Client: The target is the actinorhodin polyketide synthase acyl carrier protein from Actinoplanes: MTTFTMEDLGAVLKDAAGAPETGAWNDDVLDLPFYELGYDSLALLEVSARIGRQFKIAIPDDAVVEMKTPRIAVEYINARITGA

The starting minibinder is: SKSFEDEFVEHVEEKQKKRIARVKDPEEKELKRAILKRFPEALKKKLKENPDEFDEAEKEYPNPDDWQAVKNKFGPDLVKVYVEIRKEELEKQ

This is the structural model for those sequences.
Amino acid sequence: MTTFTMEDLGAVLKDAAGAPETGAWNDDVLDLPFYELGYDSLALLEVSARIGRQFKIAIPDDAVVEMKTPRIAVEYINARITGA
Amino acid sequence: SKSFEDEFVEHVEEKQKKRIARVKDPEEKELKRAILKRFPEALKKKLKENPDEFDEAEKEYPNPDDWQAVKNKFGPDLVKVYVEIRKEELEKQ
């Protein structure tokens, strides 16, 4: 089973948009909104495009507005990897 | 003195510039630069389609320190504007 992890998400975010403004990237921030971490919808759009290319999955552009937290994003991406 | 709208749009533009600087692939970077040239005016036009909504946000979040909340509120509009411009730029190829 291929899984996308919180660590994978953090690496793409750092590469595309820089480190989070609020500190450590770990499970303590799983349920914080991305905007509290300093990431806007355009940053998430870029991250989603990179993940789509890297993992060979289709992520609709409008999905980023539904990815409110890291947990939601990780769950969404894993569902696309396994069900795509 | 700049309006709240102008300062907000400029903030979004500056964030985009920083992300574009991180792009390594030259063709991708040029596409994103072309999008950025059009994005500020397109965003202003989009926000003016629903001026009451944006005026309400200005009242709720008058301080630039709160612009992450404003970007969150208008996240769908940011994405719609960006995606439409990207589509048009790709069609030129």

Consultant: Every structure and binding outcome here is a computed prediction, not a measurement.

Client: The first round is R22Q+P76I. What happens?

Consultant: It is predicted to impair binding greatly. Binder R22 hydrogen-bonds to the backbone of target K14 and D15 and rests against A17; the shorter glutamine only grazes A17 and G18. P76 lies against target V65, while isoleucine finds no lasting contact. Either loss could matter.

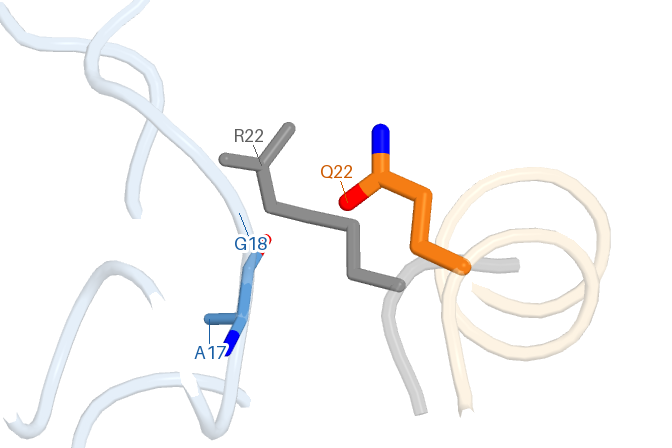
R22Q near target A17 and G18, with the old binder laid onto the new pose (old side chain gray, new orange, target residues blue). Here and below, any dashes link polar atoms that lie close in one sampled model; the text goes by what most predictions agree on, which may be fewer bonds.

Client: What about V79H+R86I, both in helix 4?

Consultant: The pair is far inferior by the score. In the parent, V79 sits against target S41 and V64, and R86 forms a salt bridge with target D61. The variant cannot be placed reliably, so I can only infer that crowding by histidine or the missing charge is costly.

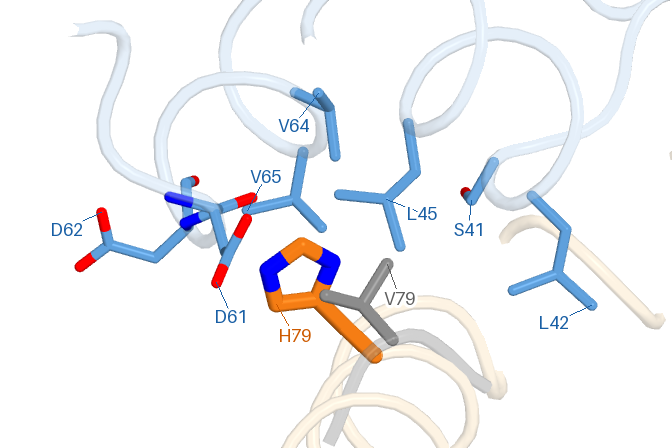
V79H laid onto the parent's pose, near target S41, L42, L45, D61 and V64.

Client: And V12F+L78N?

Consultant: Predicted binding is greatly impaired. Binder V12 only brushes target L42, and phenylalanine settles against D40 instead. Polar asparagine gives up most of L78's contact with that same leucine, which binder Q16 and R19 also leave. L42 probably needs its nonpolar cover.

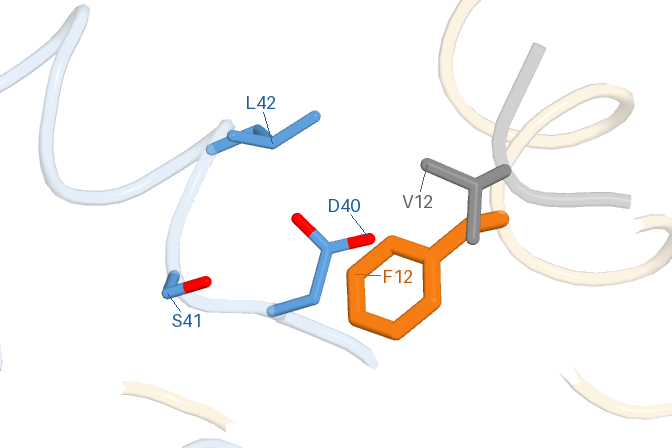
V12F beside target D40, S41 and L42.

Client: How does A69L+Y82I fare?

Consultant: By the score, it is far inferior. Binder A69 just skims target Y35, whereas the Y82 ring lies across target L42 and L45. Isoleucine may be too short to replace it, but without a dependable pose the new contacts are unknown.

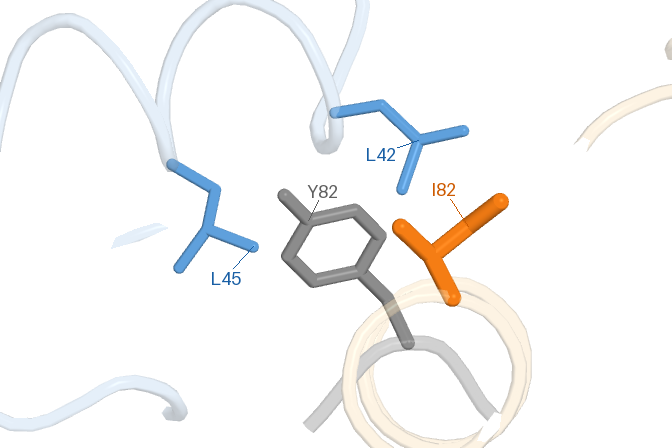
Y82I with target L42 and L45.

Client: K15R+R19K swaps lysine and arginine in helix 1. The result?

Consultant: It is predicted to impair binding. Binder K15's salt bridge to target E21 disappears. R19 pairs with target D40 and lies along A17, L42 and A43, but lysine makes only glancing contacts. Binder R22 also loses its bond to K14. Keeping the charge is apparently not enough.

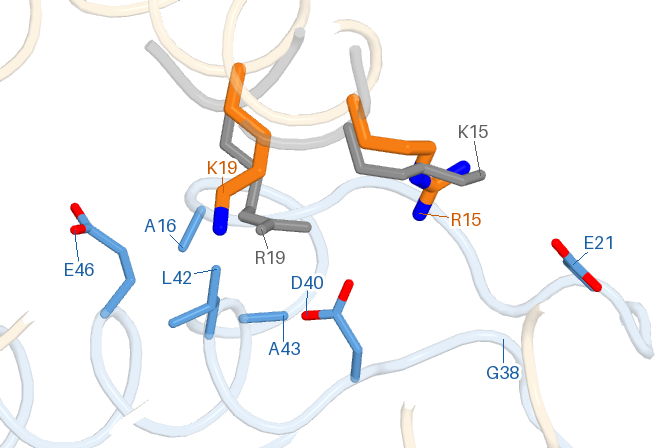
R19K and K15R near target E21, D40, L42 and A43.

Client: Next is P76E+V83Y.

Consultant: That is far inferior to the parent by the score. Glutamate keeps proline's contact with target V65. Tyrosine keeps valine's with target D61 and adds L45, but binder R86 loses its salt bridge to D61. The ring may disrupt that pairing, and a new acid may suit this acidic region poorly.

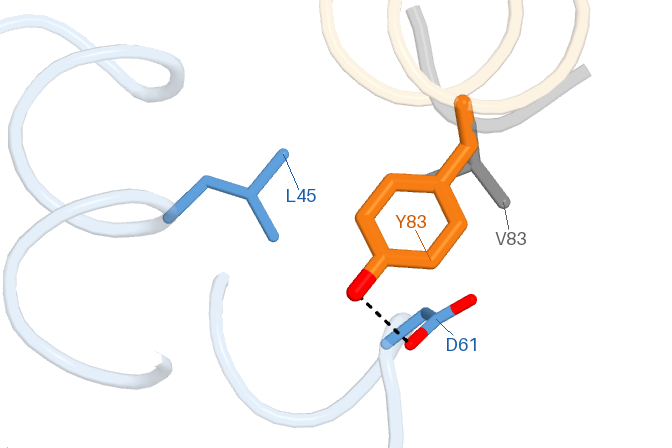
V83Y with target L45 and D61.

Client: What does E5L+P76A do?

Consultant: It is predicted to improve binding, and becomes the parent. Binder position 5 has no steady contact either way, and alanine touches target V65 as proline does, so contacts don't explain the gain. Alanine may favor helix 4, or shedding an acid may help against an acidic target.

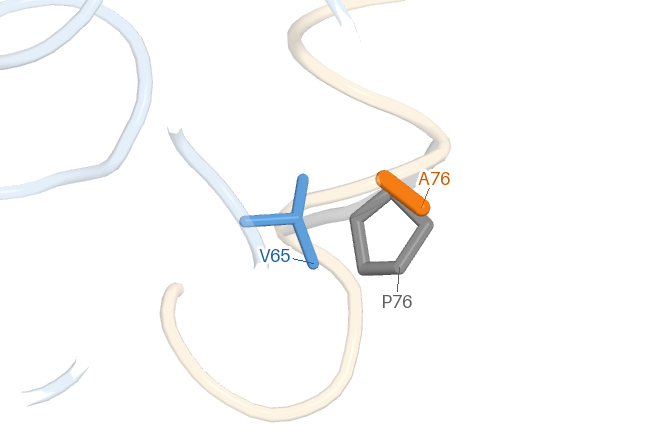
P76A next to target V65.

Client: On that parent, F4P+D55A?

Consultant: The score is about level, so the parent stays. Neither binder position engages the target before or after, which fits the lack of change.

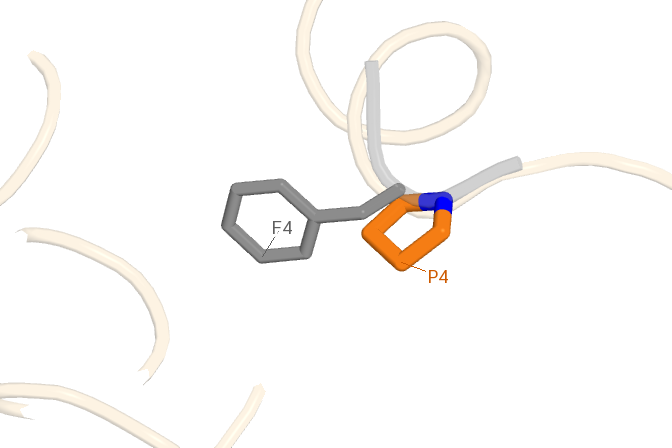
F4P, with no target residue close enough to draw.

Client: Now R22Q+A76P.

Consultant: This one is inferior by the score. The restored proline still meets target V65, but Q22 lacks arginine's hydrogen bonds to the target backbone. Binder R19 also leaves target A17, and G75 loses its backbone bond to target S41. R22 looks useful, though undoing P76A could contribute too.

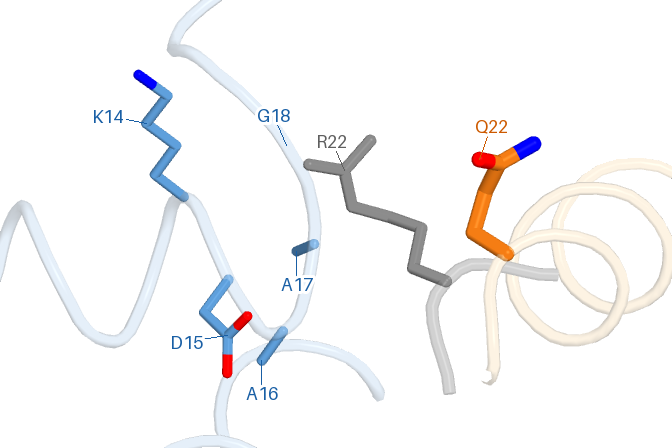
R22Q near target K14, D15, A17 and G18.

Client: What comes of R19W+K32Y?

Consultant: The prediction is greatly impaired binding. Tryptophan bonds to the backbone of target A16 and leans on E46, abandoning R19's nonpolar contacts and its D40 salt bridge. In helix 2, tyrosine turns K32's salt bridge with target E46 into a hydrogen bond. Neutral rings seem poor substitutes for positive charges facing these acids.

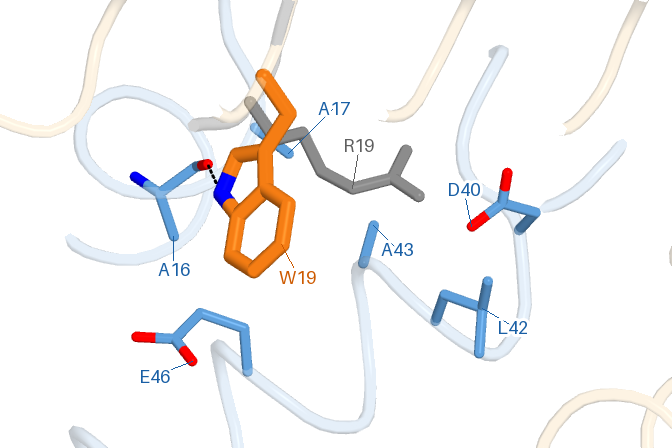
R19W near target A16, D40, L42 and E46.

Client: And L78Y+V83F?

Consultant: It comes out far inferior by the score, with no trustworthy placement on the target. In the parent, L78 meets target L42 and V83 meets target D61. Rings may be too bulky for this face of helix 4.

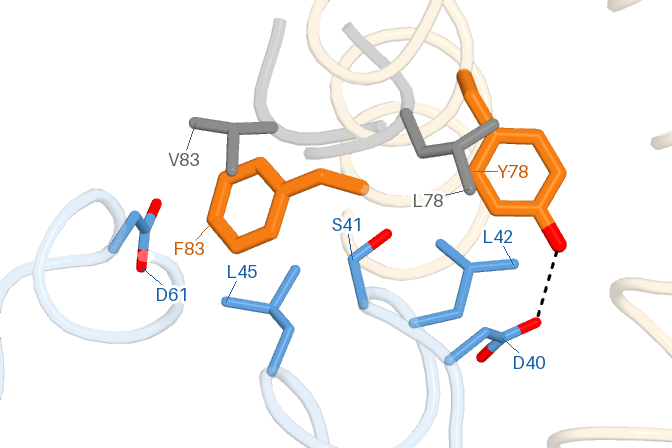
V83F and L78Y near target L42, L45 and D61.

Client: How about V23W+A69M?

Consultant: Binding is predicted to be impaired. Binder loop residue 23 goes from grazing target R50 to resting on it, and residue 69 does likewise with target Y35. However, binder Q68 loses a hydrogen bond to the backbone of target G38. Added contact evidently need not mean better fit.

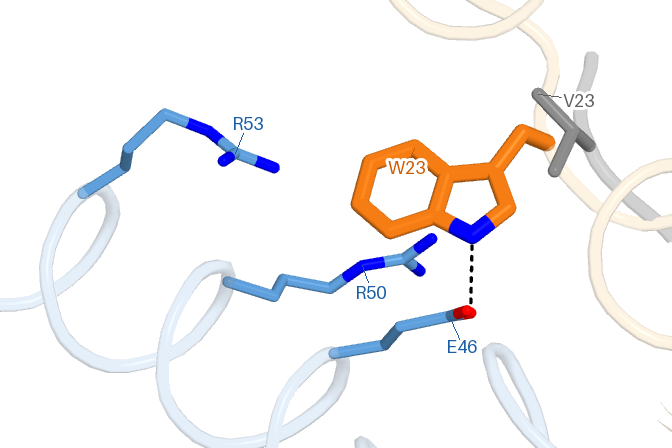
V23W near target E46, R50 and R53.

Client: Then Q68F+R86H?

Consultant: The score makes it inferior. Q68 touches target Y35 and bonds to the G38 backbone; phenylalanine lies against G38 and Y39 but cannot supply that bond. Histidine, shorter and mostly neutral, drops R86's salt bridge to target D61. Both polar links plausibly count.

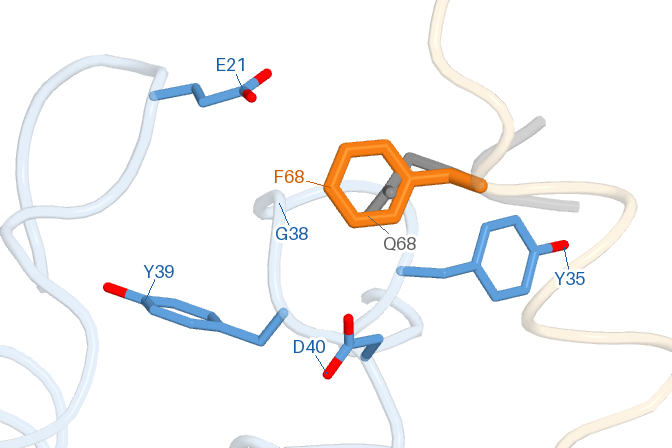
Q68F near target Y35, G38 and Y39.

Client: What of R19V+K71N?

Consultant: Expect greatly impaired binding. Both original residues form salt bridges with target D40. Asparagine keeps only uncharged contact there, and valine scarcely reaches target A16. Binder K15 now pairs with D40, apparently without compensating. Every replacement of R19 so far loses its combination of charge pairing and nonpolar contact.

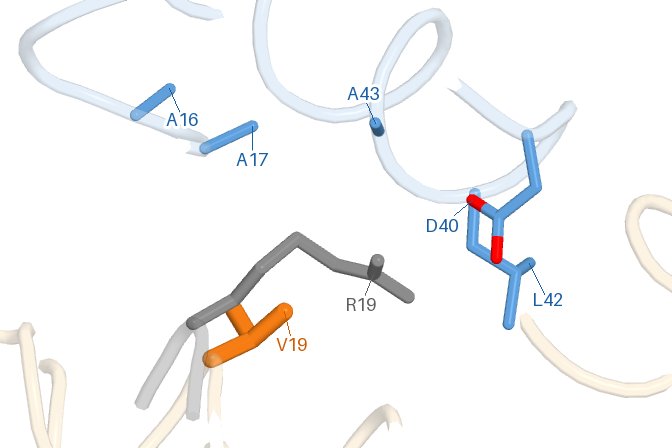
R19V near target A16, D40, L42 and A43.

Client: Next, N50M+K73I.

Consultant: It is superior by the score and takes over as the parent. Neither binder loop position 50 nor helix 4 position 73 holds a target contact, before or after, and binder Q68 even loses its bond to target G38. The contacts offer no explanation; an effect on the binder's own fold is possible.

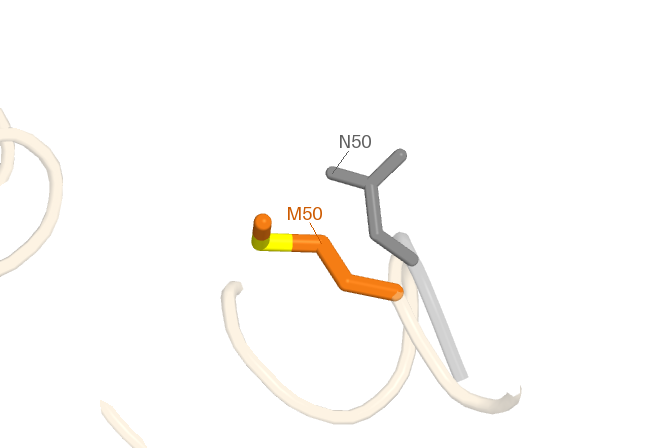
N50M, with no target residue near enough to show.

Client: From there, A76Y+L78T?

Consultant: Predicted binding is heavily impaired. Where alanine now only skims target V65, tyrosine presses against it and D62. Threonine retains leucine's contact with target L42, but binder Q16 leaves L42 and R22 loses its bond to target D15. Extra bulk at 76 or a smaller side chain at 78 may shift the whole binder.

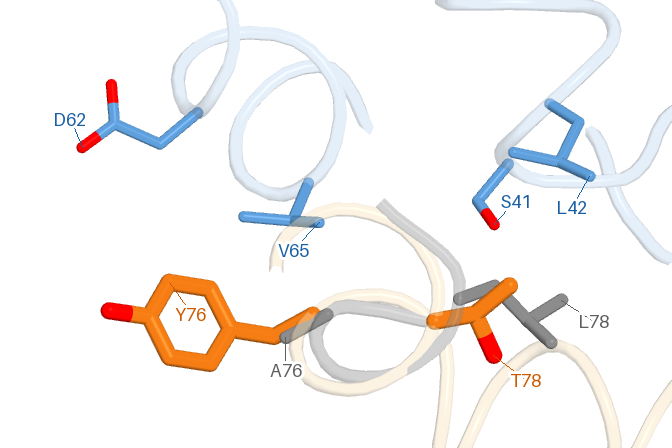
L78T and A76Y near target S41, L42, D62 and V65.

Client: And V12I+Q68M?

Consultant: That is inferior by the score. Isoleucine, like valine, hardly touches target L42. Methionine keeps contact with target Y35 and G38 and adds D40, but forfeits Q68's bond to the Y35 backbone. Binder R19 also leaves L42. As with phenylalanine, a nonpolar residue at 68 may be missing a needed hydrogen bond.

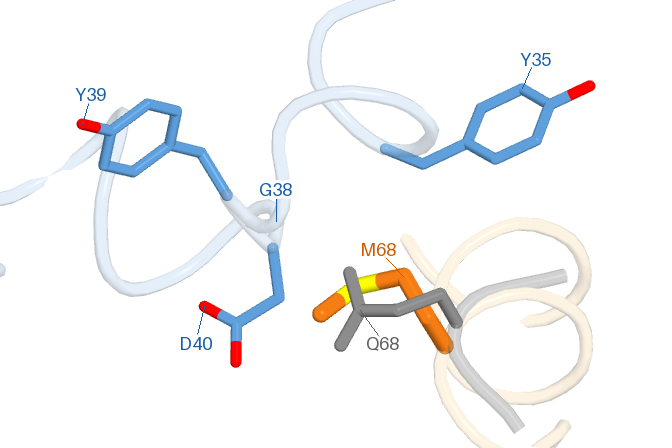
Q68M near target Y35, G38 and D40.

Client: What does K18E+N63K give?

Consultant: Predicted binding is essentially unchanged, and the parent is kept. Neither binder position has a persistent target contact in either form, which probably explains why even a charge reversal is tolerated.

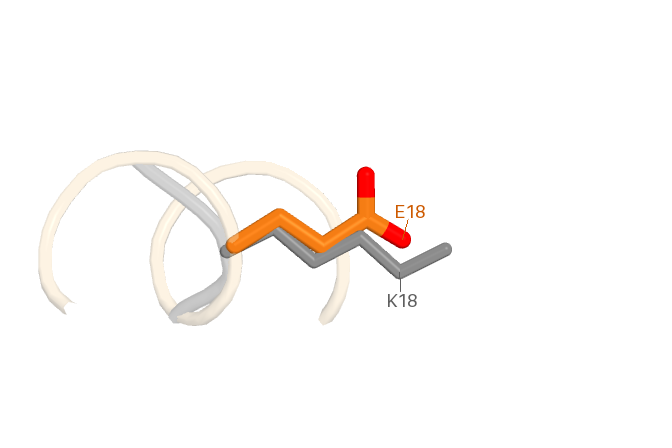
K18E, with no target residue within drawing range.

Client: And E28Q+V83K?

Consultant: The pair is predicted to impair binding. Glutamine removes binder E28's likely repulsion with target E46, but also its salt bridge to R53. K83 stays against target D61 and gains a salt bridge to D62, while binder R22 loses its bond to D15 and V79 leaves L45. The new pairing seems not to repay those losses.

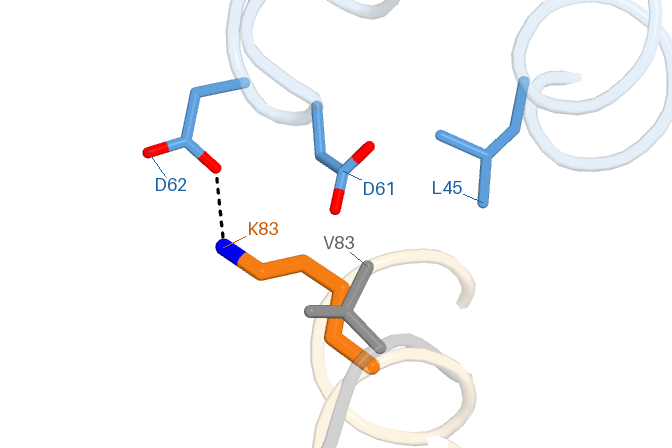
V83K near target L45, D61 and D62.

Client: Which design is best overall?

Consultant: The one carrying E5L+P76A and N50M+K73I. It is superior to the start by the score, with a confidently predicted interface: SKSFLDEFVEHVEEKQKKRIARVKDPEEKELKRAILKRFPEALKKKLKEMPDEFDEAEKEYPNPDDWQAVKNIFGADLVKVYVEIRKEELEKQ

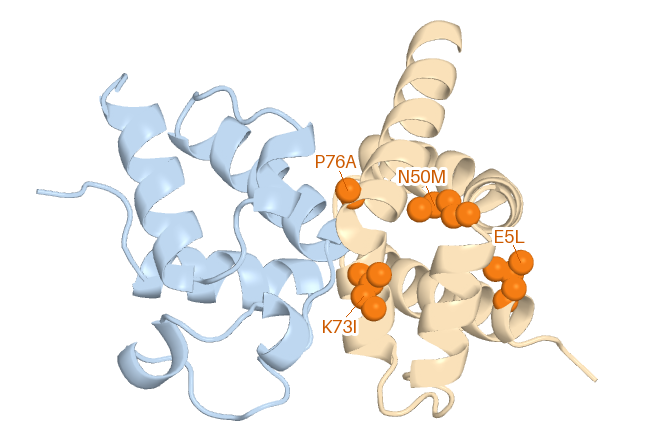
The final complex, with the target pale blue, the binder pale orange and side chains that differ from the start as orange spheres.

Client: So what does this target want from a binder?

Consultant: The predictions favor nonpolar cover over target L42 and L45, ringed by positive charges. Binder F39, L78, V79 and the Y82 ring provide that cover, helped by Q16. Around it, R19 and K71 pair with target D40, K32 with E46, and R86 with D61, while binder E28 meets target R53. Binder R22 and Q68 offer hydrogen bonds to the target backbone, and the backbone of G75 bonds to target S41.

They favor keeping arginine at 19, 22 and 86, leucine at 78, and compact side chains at 76, 79 and 83. They disfavor new rings on the contact face of helix 4, polar replacements over L42, and neutralizing the partners of the target's acids. The gains come with alanine at 76 and nonpolar residues away from the interface. Since every edit comes paired with another, each single-position preference remains an inference.